# Minibinder design against an AB hydrolase-1 domain-containing protein

Target sequence: MIKEMLVQISDCKLFAKLVGENNGKPTIVMDAGYGDYSKAWDSVISEISLLTDVLIYDRAGLGKSESSSNPRTSSEMIKELNELLNASKIKPPYILVGHSFGGVNTRLYATEYHNEVCGLILVDSTPEDYRERFLPTMPKEFQQAYNKQFVHEGNYDEFMESLKQLKEAKRKLNVPLIVLSAGKKAHYSKESQELWNEMQREILEISSIGEFIIAENSTHYIQNDEPEIVIKAVKRLIDNF

Starting minibinder: SSEQEKFIKILRLYVALVNGKNLEEVLKEFESLFGVDLTDEDDIDELISNLRPYFDDGMLVTLRSIIRKYLQ

In silico complex, binder last:
């Protein structure tokens, strides 16, 4: 079953899609990368929806959602997600899945709304110290291109504020965590790839129950390149619920 | 190496696109690099697929948005 909704929250309407049927297992809530939206999950949504119901949505200002006058920081975005879930009457517990910047949001959500979350899957998630540790290892042209991307959602300052919010909100989680790291970043130096894997593995420290998986044949877009890895990660958490 | 030269060229074209300079010429350079004629959404999808290995975070989303707007 597919149910499309345009849901009123505090100051805007958010587009959401609920796929599958709740069977007493946790609802899967998927959060896309920076500037990306619900279509980011097209390669996995069908298979995941066979396990339990799945919510995908467009953050304010993206896809079919209205814009928000609130800052485009992770703290505001997770409040908006919480309002969306409540207004849609989608009850916890949730398993959160975050791709890239969506990993910053889902980590912050799991910290701030910890009673609502029963599992977390991070798909090549942006580490909170990316700009300080990783970005300098890349060519200057990459650094320039990276710094210019922030034109479609939060601006550069808002993006950096989101990373700061995550750094300051750290608390140990007691829910299962699966960290998926892209292993085929062919244009990274060996040192950059090793640092990336190290930074991804370090994210395991946020939970007492963690598993680290390298998607050996994936670029940054694991859900597109090896969708079965994302699907199996969800299944693992559902089966152990 | 020629792979590194291609990577750097792709990054420079990206910055030019975001700055809005010579959009048509920049897009033709992308077409030439990947052997793609940008005429519809399927062609955009093909180009984006070829570009995935070079980009992280929202970089590719920005690129897709600019190309889609140009073709409208």
């Amino acid at each position: 079953m597919i149910k499309e909704m345009l849901v009123q929250i505090s100051d805007c309407k958010l587009f959401a899609k609920l796929v599958g049927e709740n069977n007493g297992k946790p609802t899967i809530v998927m959060d896309a990368g920076y500037g990306d939206y619900s279509k980011a999950w097209d390669s996995v949504i069908s298979e995941i929806s066979l396990l339990t119901d799945v919510l995908i949505y467009d953050r304010a200002g993206l896809g079919k959602s209205e814009s928000s006058s609130n800052p485009r920081t992770s703290s505001e975005m997770i409040k908006e997600l919480n309002e969306l879930l409540n207004a849609s009457k989608i009850k916890p517990p949730y398993i959160l899945v975050g791709h890239s910047f969506g990993g910053v949001n889902t980590r912050l959500y799991a910290t701030e709304y910890h009673n609502e979350v029963c599992g977390l899957i991070l798909v090549d998630s942006t580490p909170e110290d990316y700009r300080e540790r990783f970005l300098p290892t890349m060519p200057k042209e990459f650094q320039q291109a990276y710094n210019k991307q922030f034109v479609h959602e939060g601006n550069y300052d808002e993006f950096m504020e989101s990373l700061k919010q995550l750094k300051e909100a750290k608390r140990k989680l007691n829910v299962p965590l699966i960290v998926l790291s892209a292993g085929k970043k062919a244009h990274y130096s060996k040192e950059s790839q090793e640092l990336w894997n190290e930074m991804q593995r370090e994210i395991l420290e946020i939970s007492s129950i963690g598993e680290f998986i390298i998607a050996e044949n994936s670029t940054h877009y694991i859900q597109n390149d090896e969708p079965e890895i994302v699907i199996k990660a969800v299944k693992r958490l559902i089966d152990n619920f | 190496s020629s792979e590194q030269e291609k990577f750097i060229k792709i990054l420079r074209l990206y910055v030019a696109l975001v700055n809005g300079k010579n959009l048509e010429e920049v897009l033709k350079e992308f077409e030439s690099l990947f052997g793609v004629d940008l005429t519809d959404e399927d062609d955009i999808d093909e180009l984006i697929s070829n570009l995935r290995p070079y980009f992280d975070d929202g970089m590719l989303v920005t690129l897709r948005s600019i190309i889609r707007k140009y073709l409208q």

All structures and binding effects described here came from computation, and none was measured.

## Helices 4 and 1 along the target's Glu141–Gln149 stretch

The first candidate carried p.Met59Val, and its predicted affinity went down sharply. In the starting design, which served as the baseline, Met59 of binder helix 4 lay against the target's Phe142, Ala145, Tyr146 and Gln149, and its backbone hydrogen-bonded to Gln149. Valine touched only Gln149, and nearby binder Thr62 lost its hydrogen bond to that residue's backbone. Valine is short and branches right beside the main chain, so it probably suited neither this largely nonpolar patch nor the helix that held it.

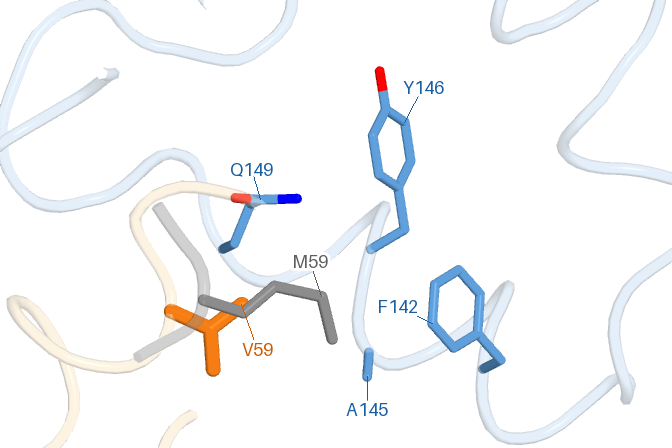
The p.Met59Val mutation with target Phe142, Ala145, Tyr146 and Gln149, showing the old side chain in gray, the new one in orange and the target's residues in blue. Dashes in these pictures mark polar contacts in a single prediction; the discussion ignores those that don't recur across predictions.

With p.Tyr14Arg and p.Leu60Glu together, predicted binding was greatly reduced. Tyr14, in binder helix 1, had rested on target Ala145, and Leu60, in helix 4, on target Tyr221. The candidate could not be placed reliably on the target, so its new contacts were unknown. Putting charges against a methyl group and an aromatic ring may have been costly, but the effects of the two mutations could not be separated.

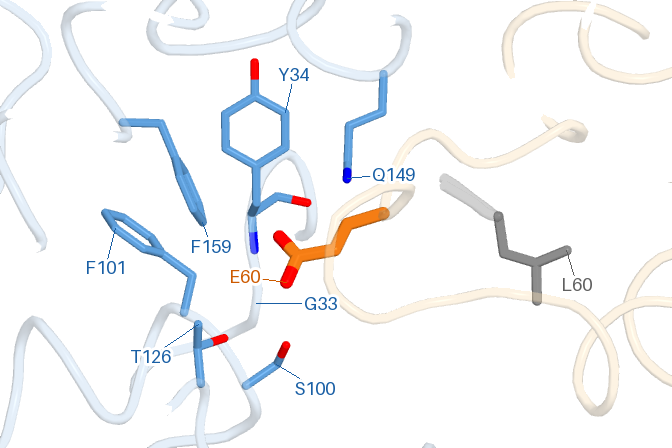
The p.Leu60Glu mutation, with the candidate laid onto the earlier design's pose, near target Gly33, Tyr34, Ser100, Phe101, Thr126, Gln149 and Phe159.

In silico, the p.Met59Phe candidate's affinity declined steeply relative to the baseline. Phenylalanine reached the same target residues as methionine, namely Phe142, Ala145, Tyr146 and Gln149. However, the backbone hydrogen bond to Gln149 disappeared, and binder Thr62 shifted from target His152 to Val151. Hydrophobicity alone was evidently not enough, and a broad, rigid ring may have fitted poorly where a flexible chain could adapt.

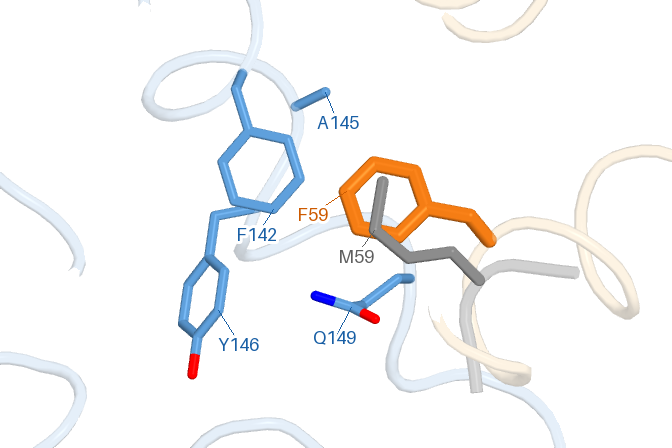
The p.Met59Phe mutation with target Phe142, Ala145, Tyr146 and Gln149.

The pairing of p.Leu11Asp and p.Tyr14Phe appeared to hurt modelled binding badly. In binder helix 1, Leu11 had lain against target Glu141 and Phe142, and Tyr14 against Ala145. No dependable bound structure emerged. Aspartate would bring a negative charge close to Glu141, while phenylalanine merely removes a hydroxyl. That made position 11 the likelier cause, though this candidate alone could not establish it.

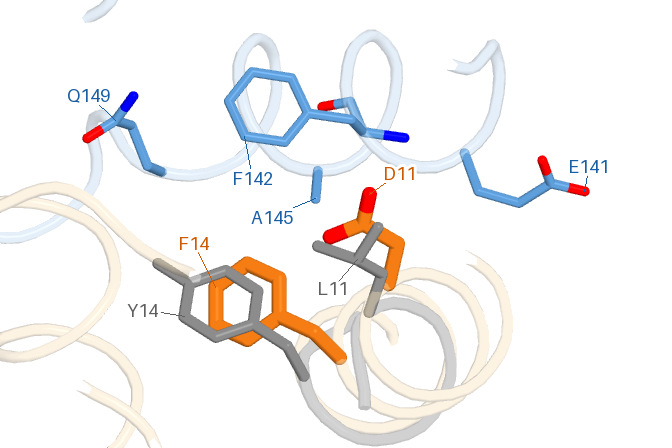
The p.Leu11Asp and p.Tyr14Phe mutations with target Glu141, Phe142, Ala145 and Gln149.

## The start of helix 4 and its partners in helix 1

When p.Ile8Ala and p.Asp57Ile were introduced, binding was predicted to weaken greatly. Binder Ile8 had touched target Pro139 and Glu141, whereas alanine made no consistent contact. Asp57, at the start of binder helix 4, had hydrogen-bonded to target Ser100 and Thr126, touched Tyr146, and bonded through its backbone to His220 and Tyr221. Isoleucine kept the backbone bond to Tyr221 and otherwise leaned on target Asp36.

Helix 1 also loosened: binder Arg12 lost its salt bridge to target Glu141, and binder Val15 left Gln144 and Ala145. A few contacts formed elsewhere without making up for the losses. Either mutation, or both, could have been responsible.

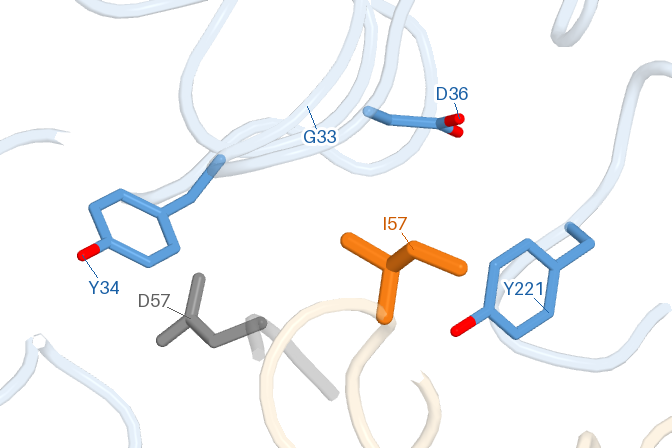
The p.Asp57Ile mutation, with the old binder laid onto the new pose, near target Gly33, Tyr34, Asp36 and Tyr221.

For p.Gly58Asn, predicted affinity fell a long way. Gly58 of binder helix 4 had hydrogen-bonded through its backbone to target Gln149. Asparagine touched target Tyr34 and Gln149 and bonded to the Gln149 backbone, while binder Thr62 gained contact with Val151. These added contacts did not explain the decline. One possibility was that the helix approached the target too closely here to take a side chain comfortably.

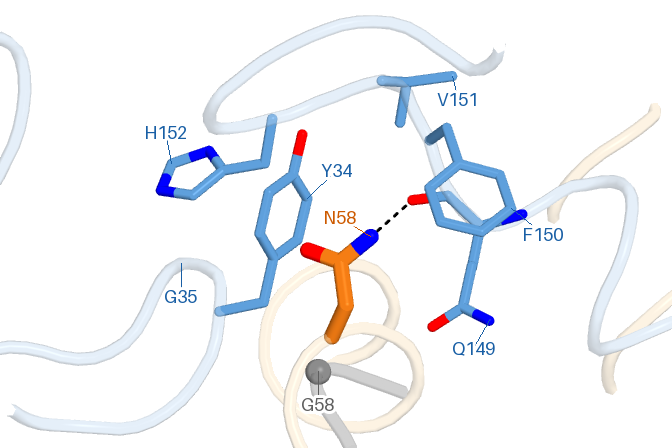
The p.Gly58Asn mutation with target Tyr34, Gly35, Gln149, Phe150, Val151 and His152.

## The surface around target Glu141 and Phe142

After p.Leu11Phe and p.Met59Asp, modelled binding was much reduced. Binder Leu11 and Met59 had both touched target Phe142, from different helices, and the modelling found no convincing placement for the candidate. Aspartate would put a charge on the largely nonpolar patch that methionine had covered, and phenylalanine might crowd position 11. Neither explanation was tested alone.

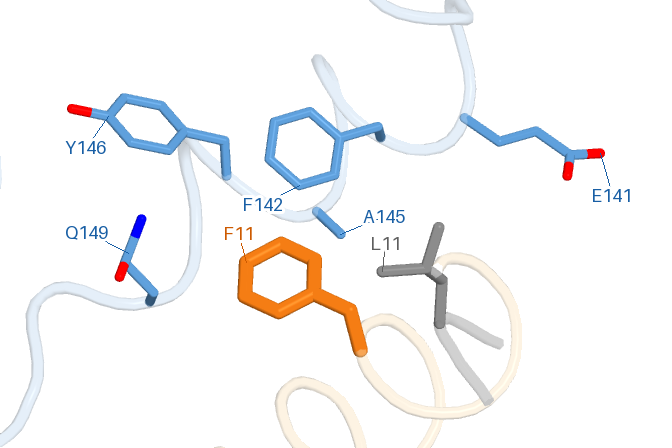
The p.Leu11Phe mutation with target Glu141, Phe142, Ala145, Tyr146 and Gln149.

The candidate combining p.Leu11Tyr and p.Arg12Phe had a computed affinity far below the baseline's. Tyrosine kept leucine's contacts with target Glu141 and Phe142 and added Ala145. Phe12 still touched Glu141 but could not form arginine's salt bridge. Binder Phe7 and Ile8 both came away from target Pro139, and Phe7 picked up Ala186. Extra bulk may have displaced helix 1, or the lost charge pair may have mattered more.

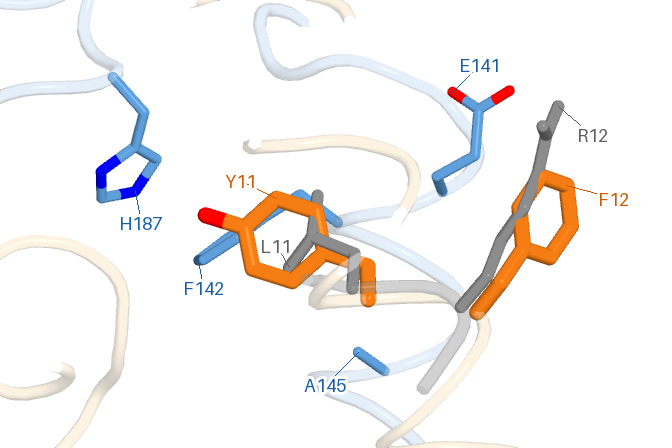
The p.Leu11Tyr and p.Arg12Phe mutations with target Glu141, Phe142, Ala145 and His187.

## The edges of the interface

In the model, p.Val18Arg seemed to harm binding severely. Val18, late in binder helix 1, had rested on target Lys148. Arginine kept that contact and added a hydrogen bond to the lysine's backbone. Farther away, binder Asp56 lost its salt bridge to target Lys185 and its hydrogen bond to Tyr188, while binder Asp57 gained bonds to Tyr34 and Tyr221. These exchanges gave no clear explanation, although placing a positive side chain beside a lysine was a plausible cost.

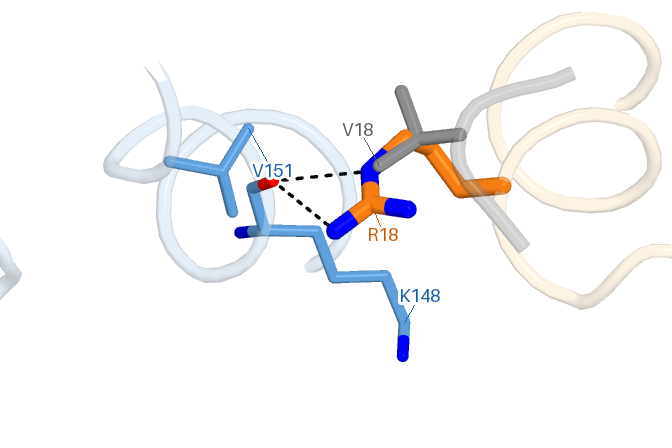
The p.Val18Arg mutation with target Lys148 and Val151.

Introducing p.Thr62Leu was predicted to weaken binding. Thr62 of binder helix 4 had hydrogen-bonded to the backbone of target Gln149 and touched His152. Leucine, which has no hydroxyl, touched only Val151. Binder Asp56 again lost its links to target Lys185 and Tyr188, and binder Asp57 gained a bond to Tyr221. The simplest inference was that nonpolar contact did not replace threonine's hydrogen bond.

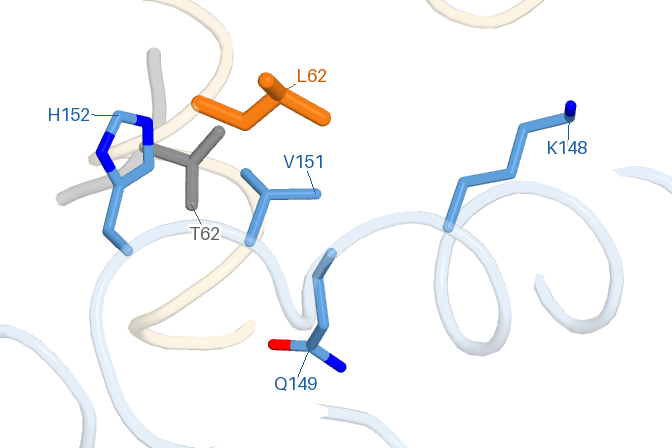
The p.Thr62Leu mutation with target Lys148, Gln149, Val151 and His152.

## The contact face of helix 1

With p.Phe7Asn, predicted affinity went down. The ring of binder Phe7 had nestled among target Met138, Pro139, Phe142 and His187. Asparagine gave up those contacts for a hydrogen bond to the backbone of target Ala186, and neighboring binder Ile8 lost Pro139. This cluster of rings and nonpolar groups appeared to favor broad hydrophobic coverage over a small polar side chain.

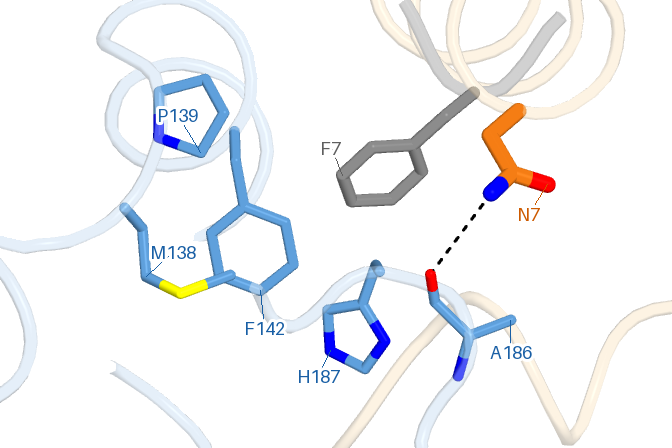
The p.Phe7Asn mutation with target Met138, Pro139, Phe142, Ala186 and His187.

After p.Leu11Ser, predicted binding improved, and this candidate became the baseline. Serine still touched target Glu141 and Phe142. Binder Glu3 gained contact with target Ala186, and the backbone of binder Phe55 bonded to target Tyr221. A small, uncharged side chain may have let the binder settle differently, which would fit the poor results of the candidates carrying aspartate or a ring here.

The contacts did not fully explain the gain. Binder Thr62 left target His152, and binder Asp57 now sat near the like-charged target Asp36. Binder Asp56 also lost its links to Lys185 and Tyr188, so that loss alone was unlikely to explain the earlier declines.

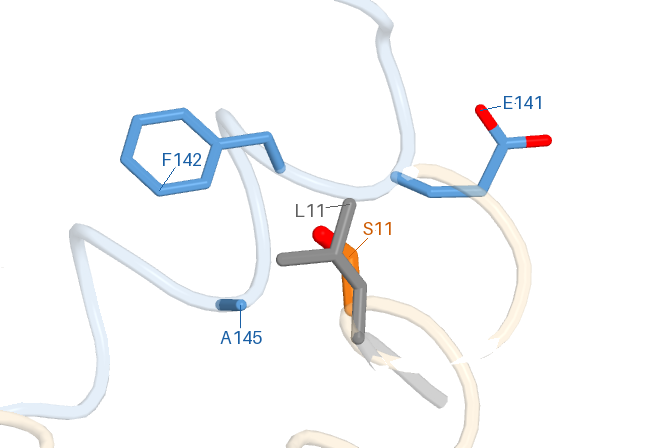
The p.Leu11Ser mutation with target Glu141, Phe142 and Ala145.

In silico, the p.Tyr14Phe candidate was on par with the new baseline, and the mutation was not kept. Both rings lay against target Ala145 and Lys148, although binder Phe55 lost its backbone bond to Tyr221. The hydroxyl therefore seemed dispensable. This strengthened the suspicion that p.Leu11Asp had spoiled the earlier pairing, with the caveat that the baseline had since changed.

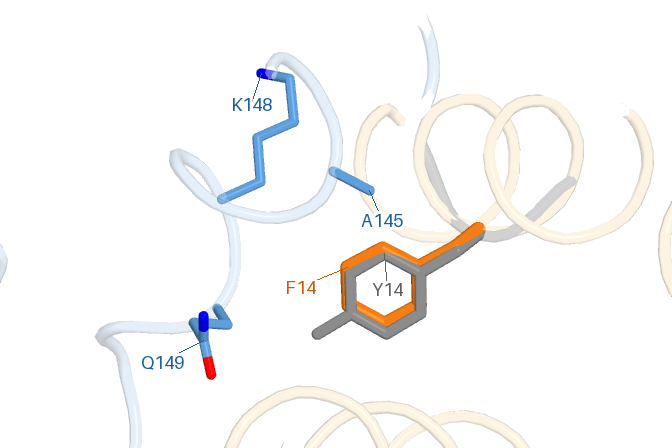
The p.Tyr14Phe mutation with target Ala145, Lys148 and Gln149.

## The junction of helices 3 and 4

Together, p.Arg52Glu and p.Asp57Pro appeared to help modelled binding, and both joined p.Leu11Ser in the baseline. At position 52 in binder helix 3, glutamate touched target Tyr221 as arginine had, despite the reversed charge. By this stage binder Asp57 lay against target Gly33, Asp36 and Tyr221 and hydrogen-bonded to Tyr221. Proline gave up that bonding, kept those neighbors and added Ser100. Elsewhere, binder Val15 lost contact with target Lys148.

Proline removed the negative charge beside target Asp36, and it is generally well suited to the first turn of a helix. The earlier isoleucine had also been uncharged, so shape or backbone rigidity may have mattered too, though that candidate had a different background. With neither mutation tested alone, the gain belonged to the pair.

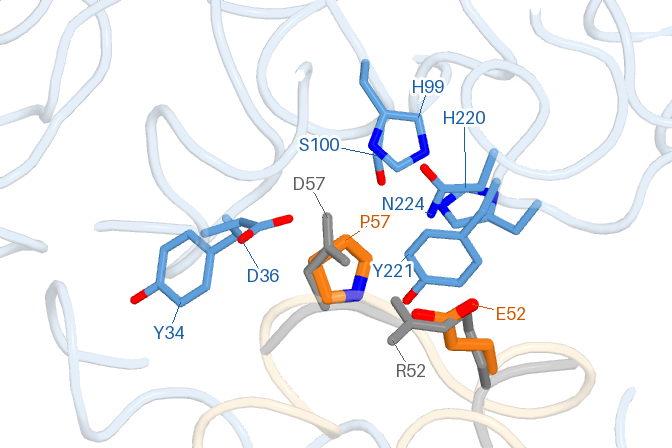
The p.Asp57Pro and p.Arg52Glu mutations with target Tyr34, Asp36, His99, Ser100, His220, Tyr221 and Asn224.

## Helix 4 at target Ala145 and Gln149

When p.Met59Leu was introduced, binding was predicted to stay about the same, and the baseline retained methionine. Leucine kept target Ala145 and Gln149 but no longer reached Phe142 or Tyr146. New contacts may have compensated: binder Gln4 touched target His187 and bonded to the Tyr188 backbone, and binder Tyr14 bonded to the Lys148 backbone. Covering the whole patch was thus not essential on this baseline. A medium-length aliphatic chain seemed to be what methionine and leucine offered that valine and phenylalanine had not.

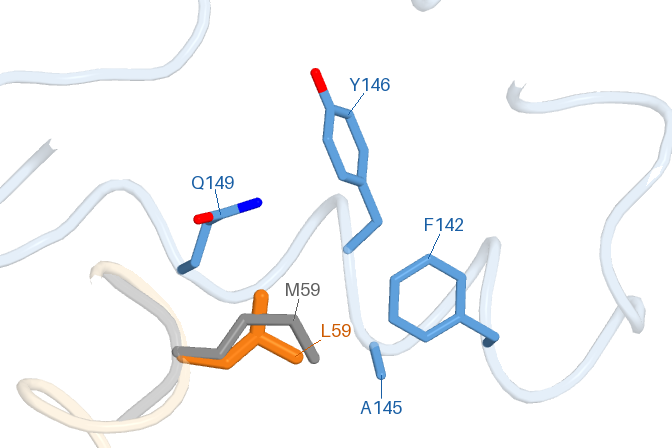
The p.Met59Leu mutation with target Phe142, Ala145, Tyr146 and Gln149.

## The complex as a whole

The best design carried p.Leu11Ser, p.Arg52Glu and p.Asp57Pro. Its predicted binding was far better than that of the starting design, and its interface was modelled with confidence.

Final minibinder: SSEQEKFIKISRLYVALVNGKNLEEVLKEFESLFGVDLTDEDDIDELISNLEPYFDPGMLVTLRSIIRKYLQ

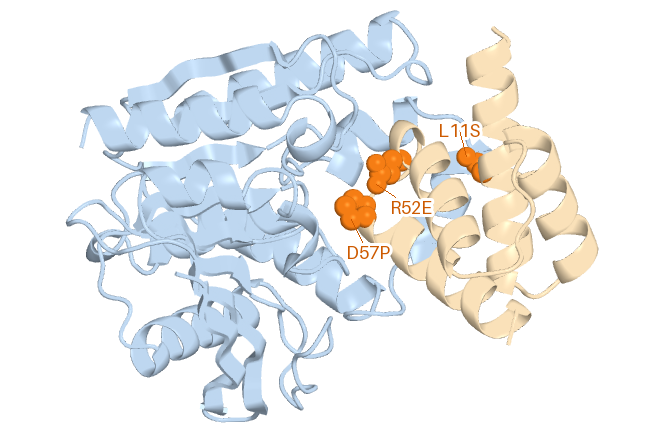
The final complex, with the target in pale blue, the binder in pale orange and the side chains that differ from the start as orange spheres.

## What this target wants from a binder

In binder helix 1, the predictions favored a large hydrophobic residue at position 7, against target Met138, Pro139, Phe142 and His187, and a small, uncharged serine at position 11. Tyrosine or phenylalanine served at position 14, and valine was preferred to arginine at position 18, beside target Lys148. Binder Ile8 and the salt bridge from binder Arg12 to target Glu141 persisted in the best design, but neither was tested alone.

Around binder helix 4, the predictions favored Glu52 and Pro57 as a pair, glycine at 58, methionine or leucine at 59, and threonine at 62 to bond with the backbone of target Gln149. Binder Leu60 remained against target Tyr221.

The predictions argued against valine or phenylalanine at binder position 59, asparagine at 7 or 58, and leucine at 62. Less certainly, because the evidence came from paired mutations, they disfavored rings or a negative charge at 11, isoleucine at 57, and charges at 14, 59 or 60. Added contacts were no guarantee of better predicted binding, and side chains that suited the local space and charge appeared to matter more.